Interviewer: The target is a bacterial HPt domain-containing protein: MSEMTRESVLHDMQEAADRMGLDLEDLQEMIVDVLDDFQEKVKQLQEALNTGDHSTVKAISHDIKGAAANYGLELPSQLASEVEKDFEGQPLEAAKKLVAVVETLCGLNLDQE

The starting design is a 70-residue minibinder: SDERERLRRELRRALEALEEEGEANYDRVVEEEGARMAEENRRAFERIVEAANGNYSTVVRLLRFLVKKL

In silico complex, binder last:
Amino acid sequence: MSEMTRESVLHDMQEAADRMGLDLEDLQEMIVDVLDDFQEKVKQLQEALNTGDHSTVKAISHDIKGAAANYGLELPSQLASEVEKDFEGQPLEAAKKLVAVVETLCGLNLDQE
Amino acid sequence: SDERERLRRELRRALEALEEEGEANYDRVVEEEGARMAEENRRAFERIVEAANGNYSTVVRLLRFLVKKL
């Protein structure tokens, strides 16, 4: 069904918290800052794509992919992976989708009970 | 307690070193800072690194959180 409801994201965050040895509440305290960091990194990623800085694109997308996976944020991780693969004509579109997905996550009040 | 404060201090030192040196120096800094810690604290630090799957930004974020909560 819908993959990005507040409930489905919190479920995935609970699984991530378990893997990390944290309570869900701990991860919920962190998540606003995590998403703020992703917003800045995706901005830098888009700039690197626009200027053809392929090594920066690869480094930032690789980091977002790994960090998002650790927090249970599968869709941002998948989109970052698409950017990292450096396919012709597609990484800027994946980066735009990643911005939109991060903004959607910010709107889900993931730090609240 | 003295044990809690020492852990906070040693994790903060590792956090500051990682922030100063950046991702490019991650492996070296993790090894150097772990070696400087008391044995119990080094094991806790190693668990944080393992929980993050060695991802630089996740380790930095976890350290910031724990230093704040301790």

How does it sit?

Designer: Its third and fourth helices and the loop between them face the target's helices. Polar groups meet target Asp63 and Asn70, while nonpolar side chains cover target Met20 and Met30. Every structure and binding outcome here comes from computation, not experiment.

Interviewer: Each variant builds on the best design so far, and swaps are dropped unless you say otherwise. What about binder Asn53 to Asp with Lys69 to Leu?

Designer: Asn53 hydrogen-bonds to target Asn70, and Lys69 forms a salt bridge with target Glu29. Predicted binding is much weaker, with no reliable placement. Both swaps make the binder more negative, which may suit this acidic surface poorly.

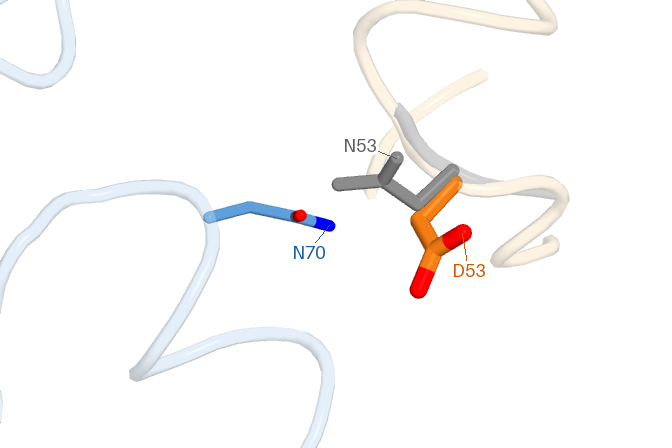
Asn53 to Asp beside target Asn70, with the old side chain gray, the new one orange and target residues blue. Here and below, any dashes link polar atoms that lie close in one sampled model; some don't hold up in repeat predictions, and the text doesn't count them.

Interviewer: Ala52 to Glu with Phe65 to Arg?

Designer: Ala52's backbone hydrogen-bonds to target Asn70, and Phe65 lies against target Asp26, Glu29 and Met30. The pair is computed to be highly unfavorable. No dependable pose emerges, perhaps because charges replace closely fitted nonpolar groups.

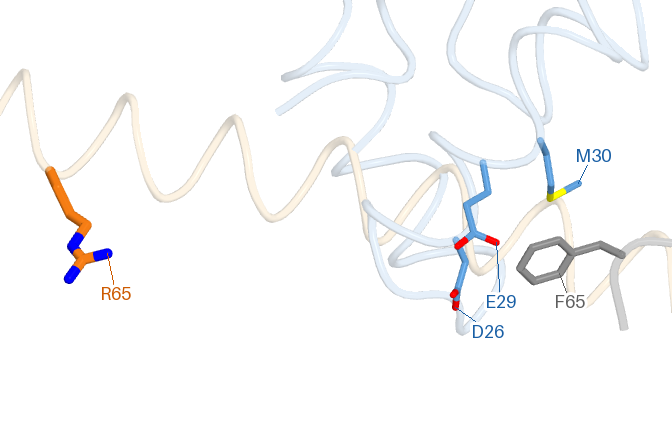
Phe65 to Arg, overlaid on the earlier pose, near target Asp26, Glu29 and Met30.

Interviewer: Glu23 to Gln with Tyr26 to His?

Designer: Glu23 sits near target Asp63, another negative charge, while binder Tyr26 has no lasting contact. Predicted affinity is much higher, and both swaps are kept. Gln23 hydrogen-bonds to target Ala59's backbone and rests against Asp63, and binder Asn55 and Ser57 gain contacts. Relieved repulsion probably helps, though His26, still off the interface, could contribute.

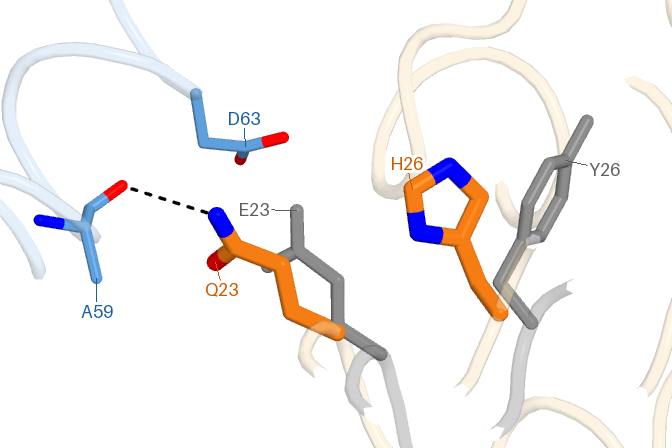
Glu23 to Gln and Tyr26 to His, with target Ala59 and Asp63.

Interviewer: Ala51 to Gln with Ala52 to Leu?

Designer: Ala51 touches target Met20, and Ala52 makes that backbone bond. The swaps are predicted to destabilize the complex greatly. Gln51 meets target Arg19 and Leu52 reaches Met20, but binder Asn53 loses Asn70 and binder Leu62 loses Met30. The added bulk seems to shift the fit.

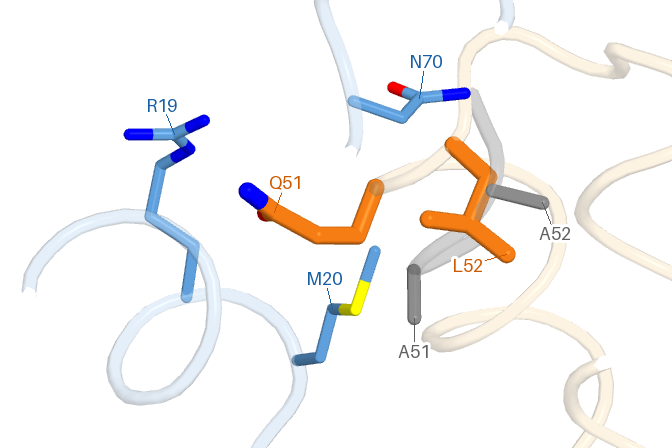
Ala51 to Gln and Ala52 to Leu, with target Arg19, Met20 and Asn70.

Interviewer: Arg61 to His with Phe65 to Glu?

Designer: Arg61 lies along target Met30, Asp33 and Val34, and Phe65 covers the neighboring patch. Predicted binding is far weaker, and the pose is uncertain. Glu65 would plausibly be repelled by target Asp26 and Glu29.

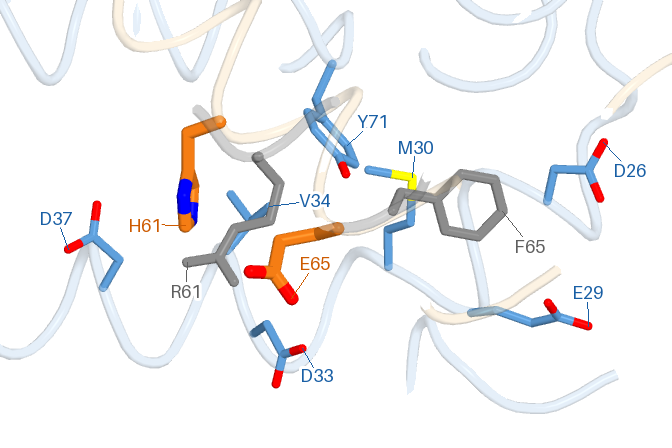
Arg61 to His and Phe65 to Glu, near target Asp26, Glu29, Met30 and Asp33.

Interviewer: Gln23 to His with Thr58 to Ile?

Designer: Gln23 bonds to target Ala59, and Thr58 to target Asn70. This is predicted to be very harmful, leaving no trustworthy pose. Isoleucine lacks threonine's hydroxyl, which may matter.

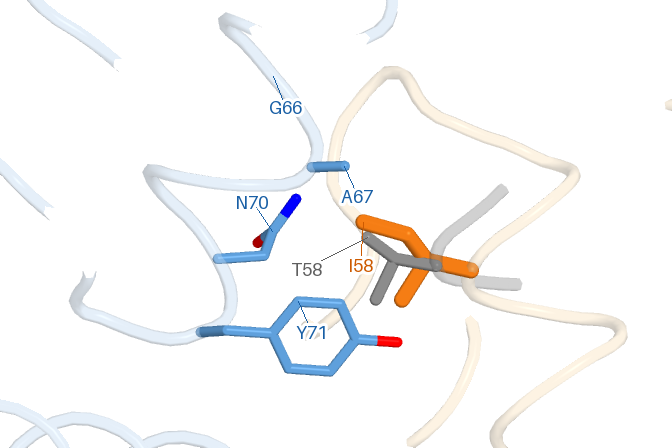
Thr58 to Ile near target Ala67, Asn70 and Tyr71.

Interviewer: Leu62 and Phe65, both to Met?

Designer: Both touch target Met30, and Leu62 also touches Met20. Predicted affinity is much lower. Met62 keeps only Met20, while Met65 trades target Glu29 for Leu22. A new salt bridge from binder Lys69 to target Asp26 doesn't compensate, so side-chain shape may matter beyond hydrophobicity.

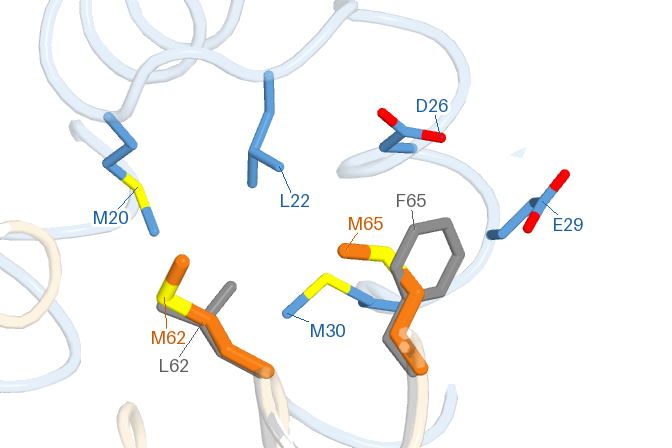
Leu62 to Met and Phe65 to Met, with target Met20, Leu22 and Met30.

Interviewer: Asn55 to Asp with Thr58 to Tyr?

Designer: Asn55 hydrogen-bonds to target Asp63's side chain and backbone and sits against Gly66 and Ala67; Thr58 holds Asn70. The result is computed to be strongly unfavorable, without a credible pose. Asp55 would face a like charge, and tyrosine may be too large.

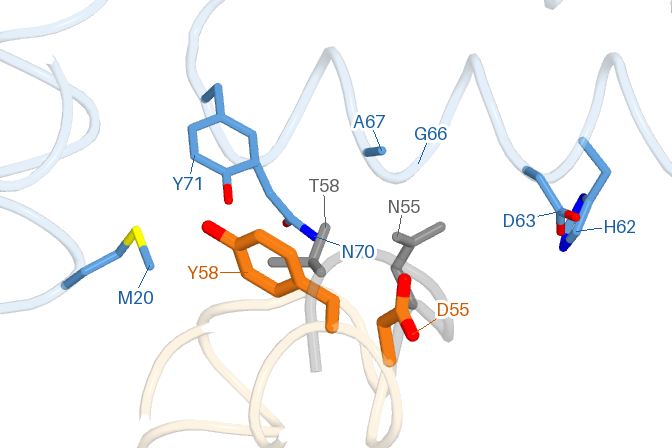
Asn55 to Asp and Thr58 to Tyr, near target Asp63, Ala67 and Asn70.

Interviewer: Gly54 to His with Arg61 to Ser?

Designer: Gly54 has no steady partner, and Arg61 lies along target Met30, Asp33 and Val34. Predicted binding is stronger, so both swaps carry forward. His54 makes no lasting contact and Ser61 only grazes the target, but binder Arg64 gains a salt bridge with target Asp37. Serine may make room for it, though neither swap is isolated.

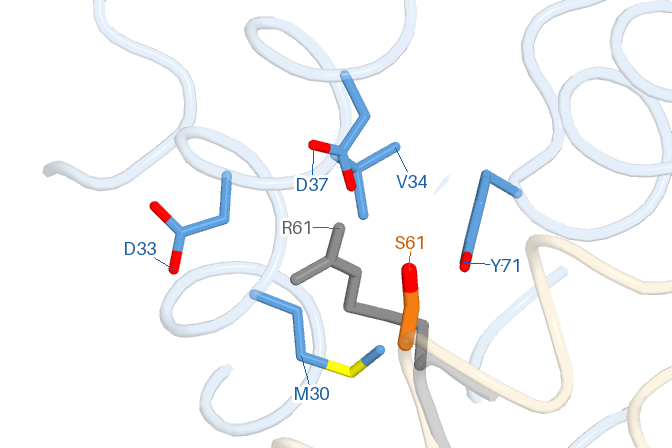
Arg61 to Ser near target Met30, Val34 and Asp37.

Interviewer: Ser57 to Pro with Leu62 to Val?

Designer: Ser57 bonds to target Asp63 through both side chain and backbone, and Leu62 touches target Met30. These are predicted to destabilize the complex severely, and its arrangement is unresolved. Proline has neither hydroxyl nor backbone NH to donate, and valine may fall short.

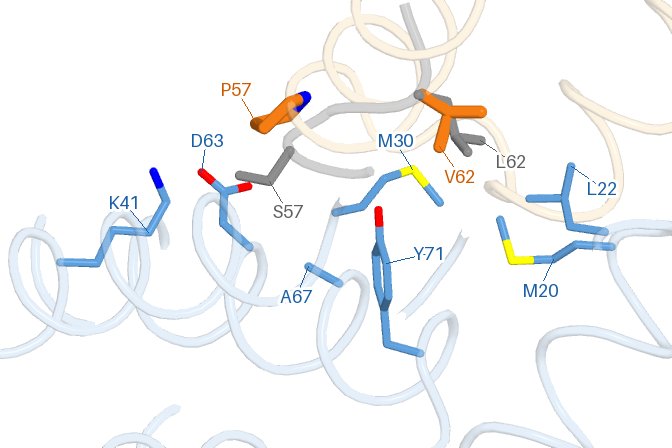
Ser57 to Pro and Leu62 to Val, near target Met30 and Asp63.

Interviewer: Ala52 to Glu with Thr58 to Val?

Designer: Both hydrogen-bond to target Asn70, and Thr58 also touches Tyr71. Predicted affinity is far lower, with no settled pose. Valine keeps threonine's shape without its hydroxyl, but Glu52 could equally be responsible.

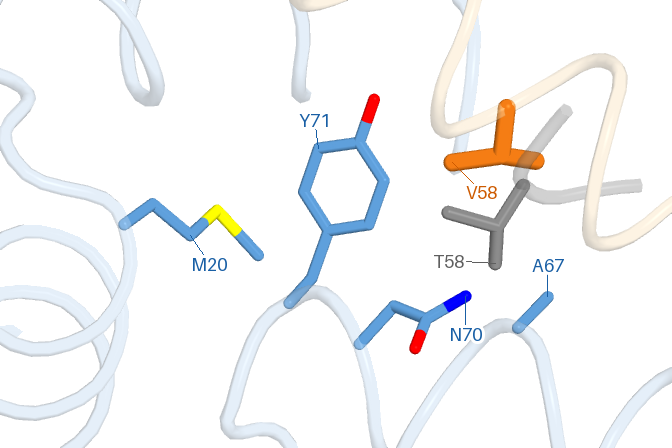
Thr58 to Val near target Asn70 and Tyr71.

Interviewer: And Thr58 to Val with Asn53 to His?

Designer: Asn53 is another partner of target Asn70. Again predicted binding is much weaker and the placement doubtful, suggesting that the bonds around Asn70 are sensitive.

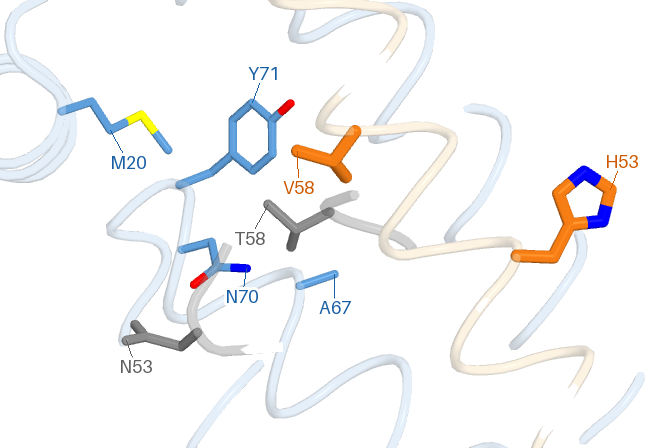
Asn53 to His and Thr58 to Val, near target Met20, Asn70 and Tyr71.

Interviewer: Ile48 to Val with Ser61 to His?

Designer: Ile48 has no steady target contact, and Ser61 only light ones. The pair is predicted to be harmless, but is not kept. His61 hydrogen-bonds to target Asp37 and Tyr71, while binder Arg64 loses its bridge and binder Ala51 loses Met20. Gains and losses may cancel. This also points toward Glu65 in the earlier His61 variant.

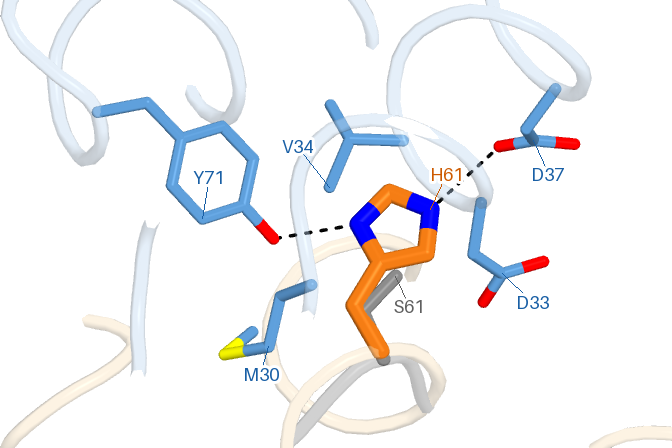
Ser61 to His near target Val34, Asp37 and Tyr71.

Interviewer: Ser61 to Ile with Arg64 to Glu?

Designer: Ser61 brushes the target, and Arg64 pairs with target Asp37. Predicted affinity is about unchanged, so neither is kept. Ile61 rests on target Val34 and Asp37, perhaps offsetting Glu64's nearness to target Asp33. The bridge appears dispensable here.

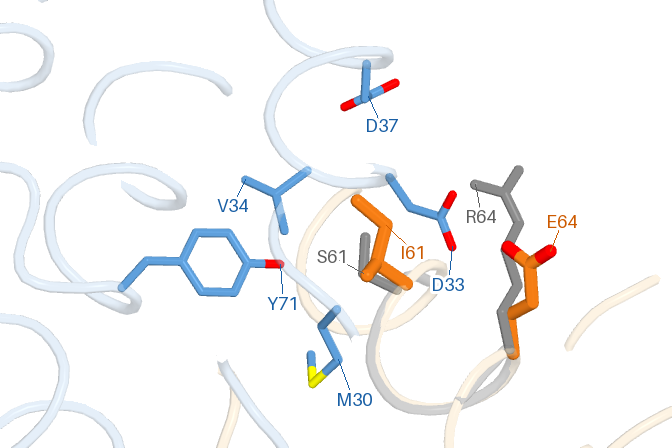
Ser61 to Ile and Arg64 to Glu, near target Asp33, Val34 and Asp37.

Interviewer: Asn55 to Phe with Ser61 to Lys?

Designer: Asn55 bonds to target Asp63, and Ser61 skims target Val34 and its neighbors. This is computed to be very unfavorable, with no convincing pose. Phenylalanine's ring cannot make those bonds and may crowd the site.

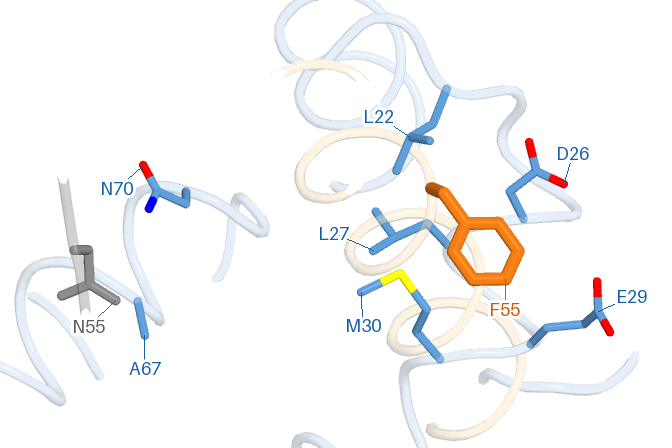
Asn55 to Phe, overlaid on the earlier pose, with target Met30, Ala67 and Asn70.

Interviewer: Gln23 to Phe with Tyr56 to Met?

Designer: Gln23 bonds to target Ala59, and Tyr56 grazes target Asp63. Predicted binding is weaker. Met56 still grazes Asp63 and Phe23 leans on it, while binder Ser57 gains a bond to target Lys41. Losing the Ala59 bond is a likely cost.

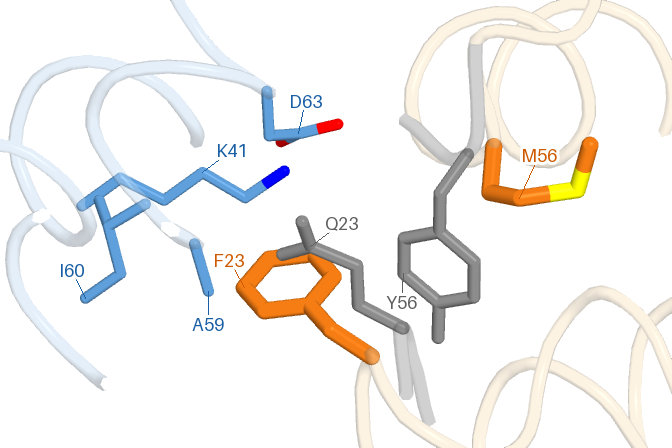
Gln23 to Phe and Tyr56 to Met, with target Lys41, Ala59 and Asp63.

Interviewer: Ser61 and Arg64, both to Ala?

Designer: Ser61 makes slight contact, and Arg64 bridges to target Asp37. The swaps are predicted to be very harmful, and the pose is unreliable. Possibly nothing replaces the lost bridge, as His61 or Ile61 may have.

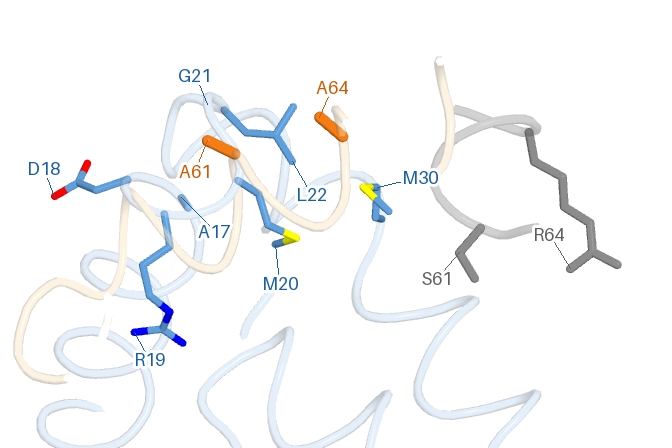
Ser61 to Ala and Arg64 to Ala, overlaid on the earlier pose, with target Met20, Leu22 and Met30.

Interviewer: Ala51 to Val with Phe65 to Met?

Designer: Ala51 touches target Met20, and Phe65 covers target Asp26, Glu29 and Met30. Predicted affinity is much lower, with no clear placement. Valine may crowd its site, or methionine may poorly replace the flat ring.

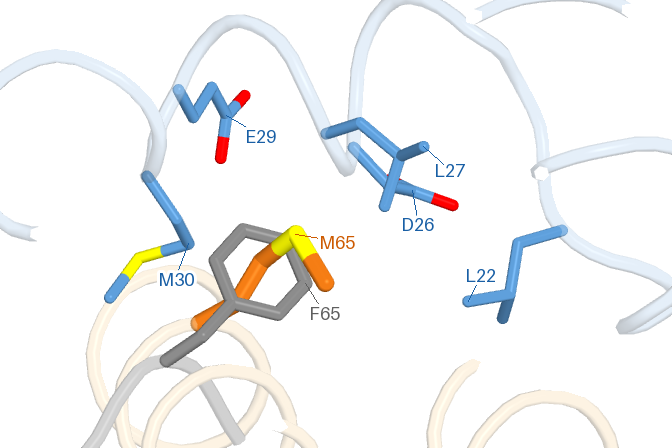
Phe65 to Met near target Asp26, Glu29 and Met30.

Interviewer: Ser61 to Val with Arg64 to Gln?

Designer: Both sit near target Asp37, with Arg64 making the bridge. Predicted binding is far weaker and the pose indefinite. The contacts don't explain why this differs so much from Ile61 with Glu64.

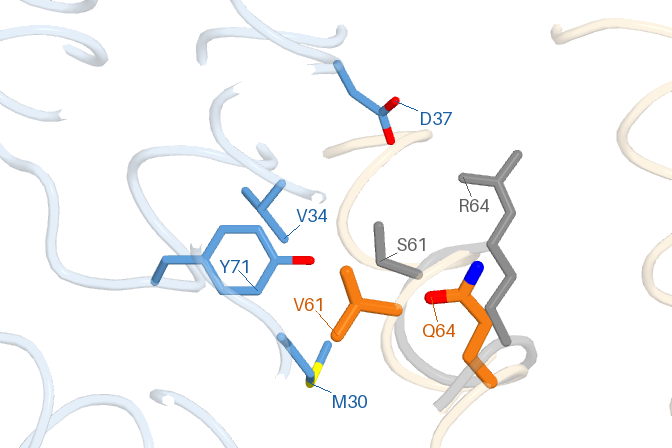
Ser61 to Val and Arg64 to Gln, overlaid on the earlier pose, near target Val34, Asp37 and Tyr71.

Interviewer: Which design is best overall?

Designer: The one carrying Gln23, His26, His54 and Ser61. Its predicted binding is much stronger than the start's, and its interface is confidently modelled. Its sequence is: SDERERLRRELRRALEALEEEGQANHDRVVEEEGARMAEENRRAFERIVEAANHNYSTVVSLLRFLVKKL

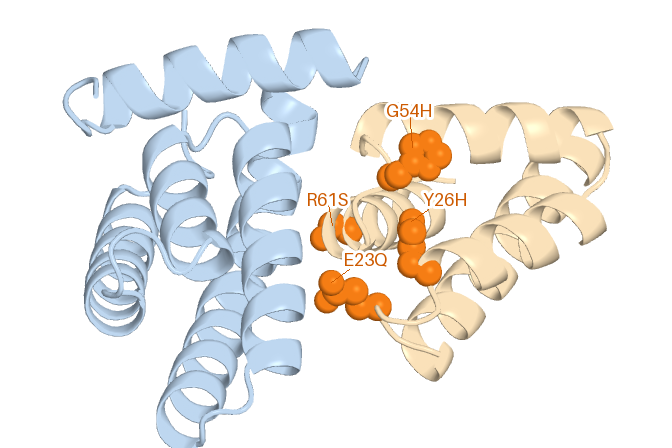
The final complex, with the target pale blue, the binder pale orange and changed side chains as orange spheres.

Interviewer: What does this target want from a binder?

Designer: Swaps came in pairs, so single preferences are inferences. The predictions favor neutral hydrogen-bonding side chains in the polar center: binder Gln23, Asn55 and Ser57 around target Ala59 and Asp63, and binder Asn53 and Thr58 at target Asn70. They favor small alanines at binder positions 51 and 52, Leu62 and Phe65 over target Met30, and Lys69 opposite target Glu29. Toward target Asp37, binder Ser61 with Arg64 does well, and some alternatives with His61 or Ile61 match it. They disfavor negative charges facing target Asp63, Asp26 or Glu29, extra bulk around the binder's loop between helices three and four, and nonpolar replacements for the central hydrogen-bonding residues.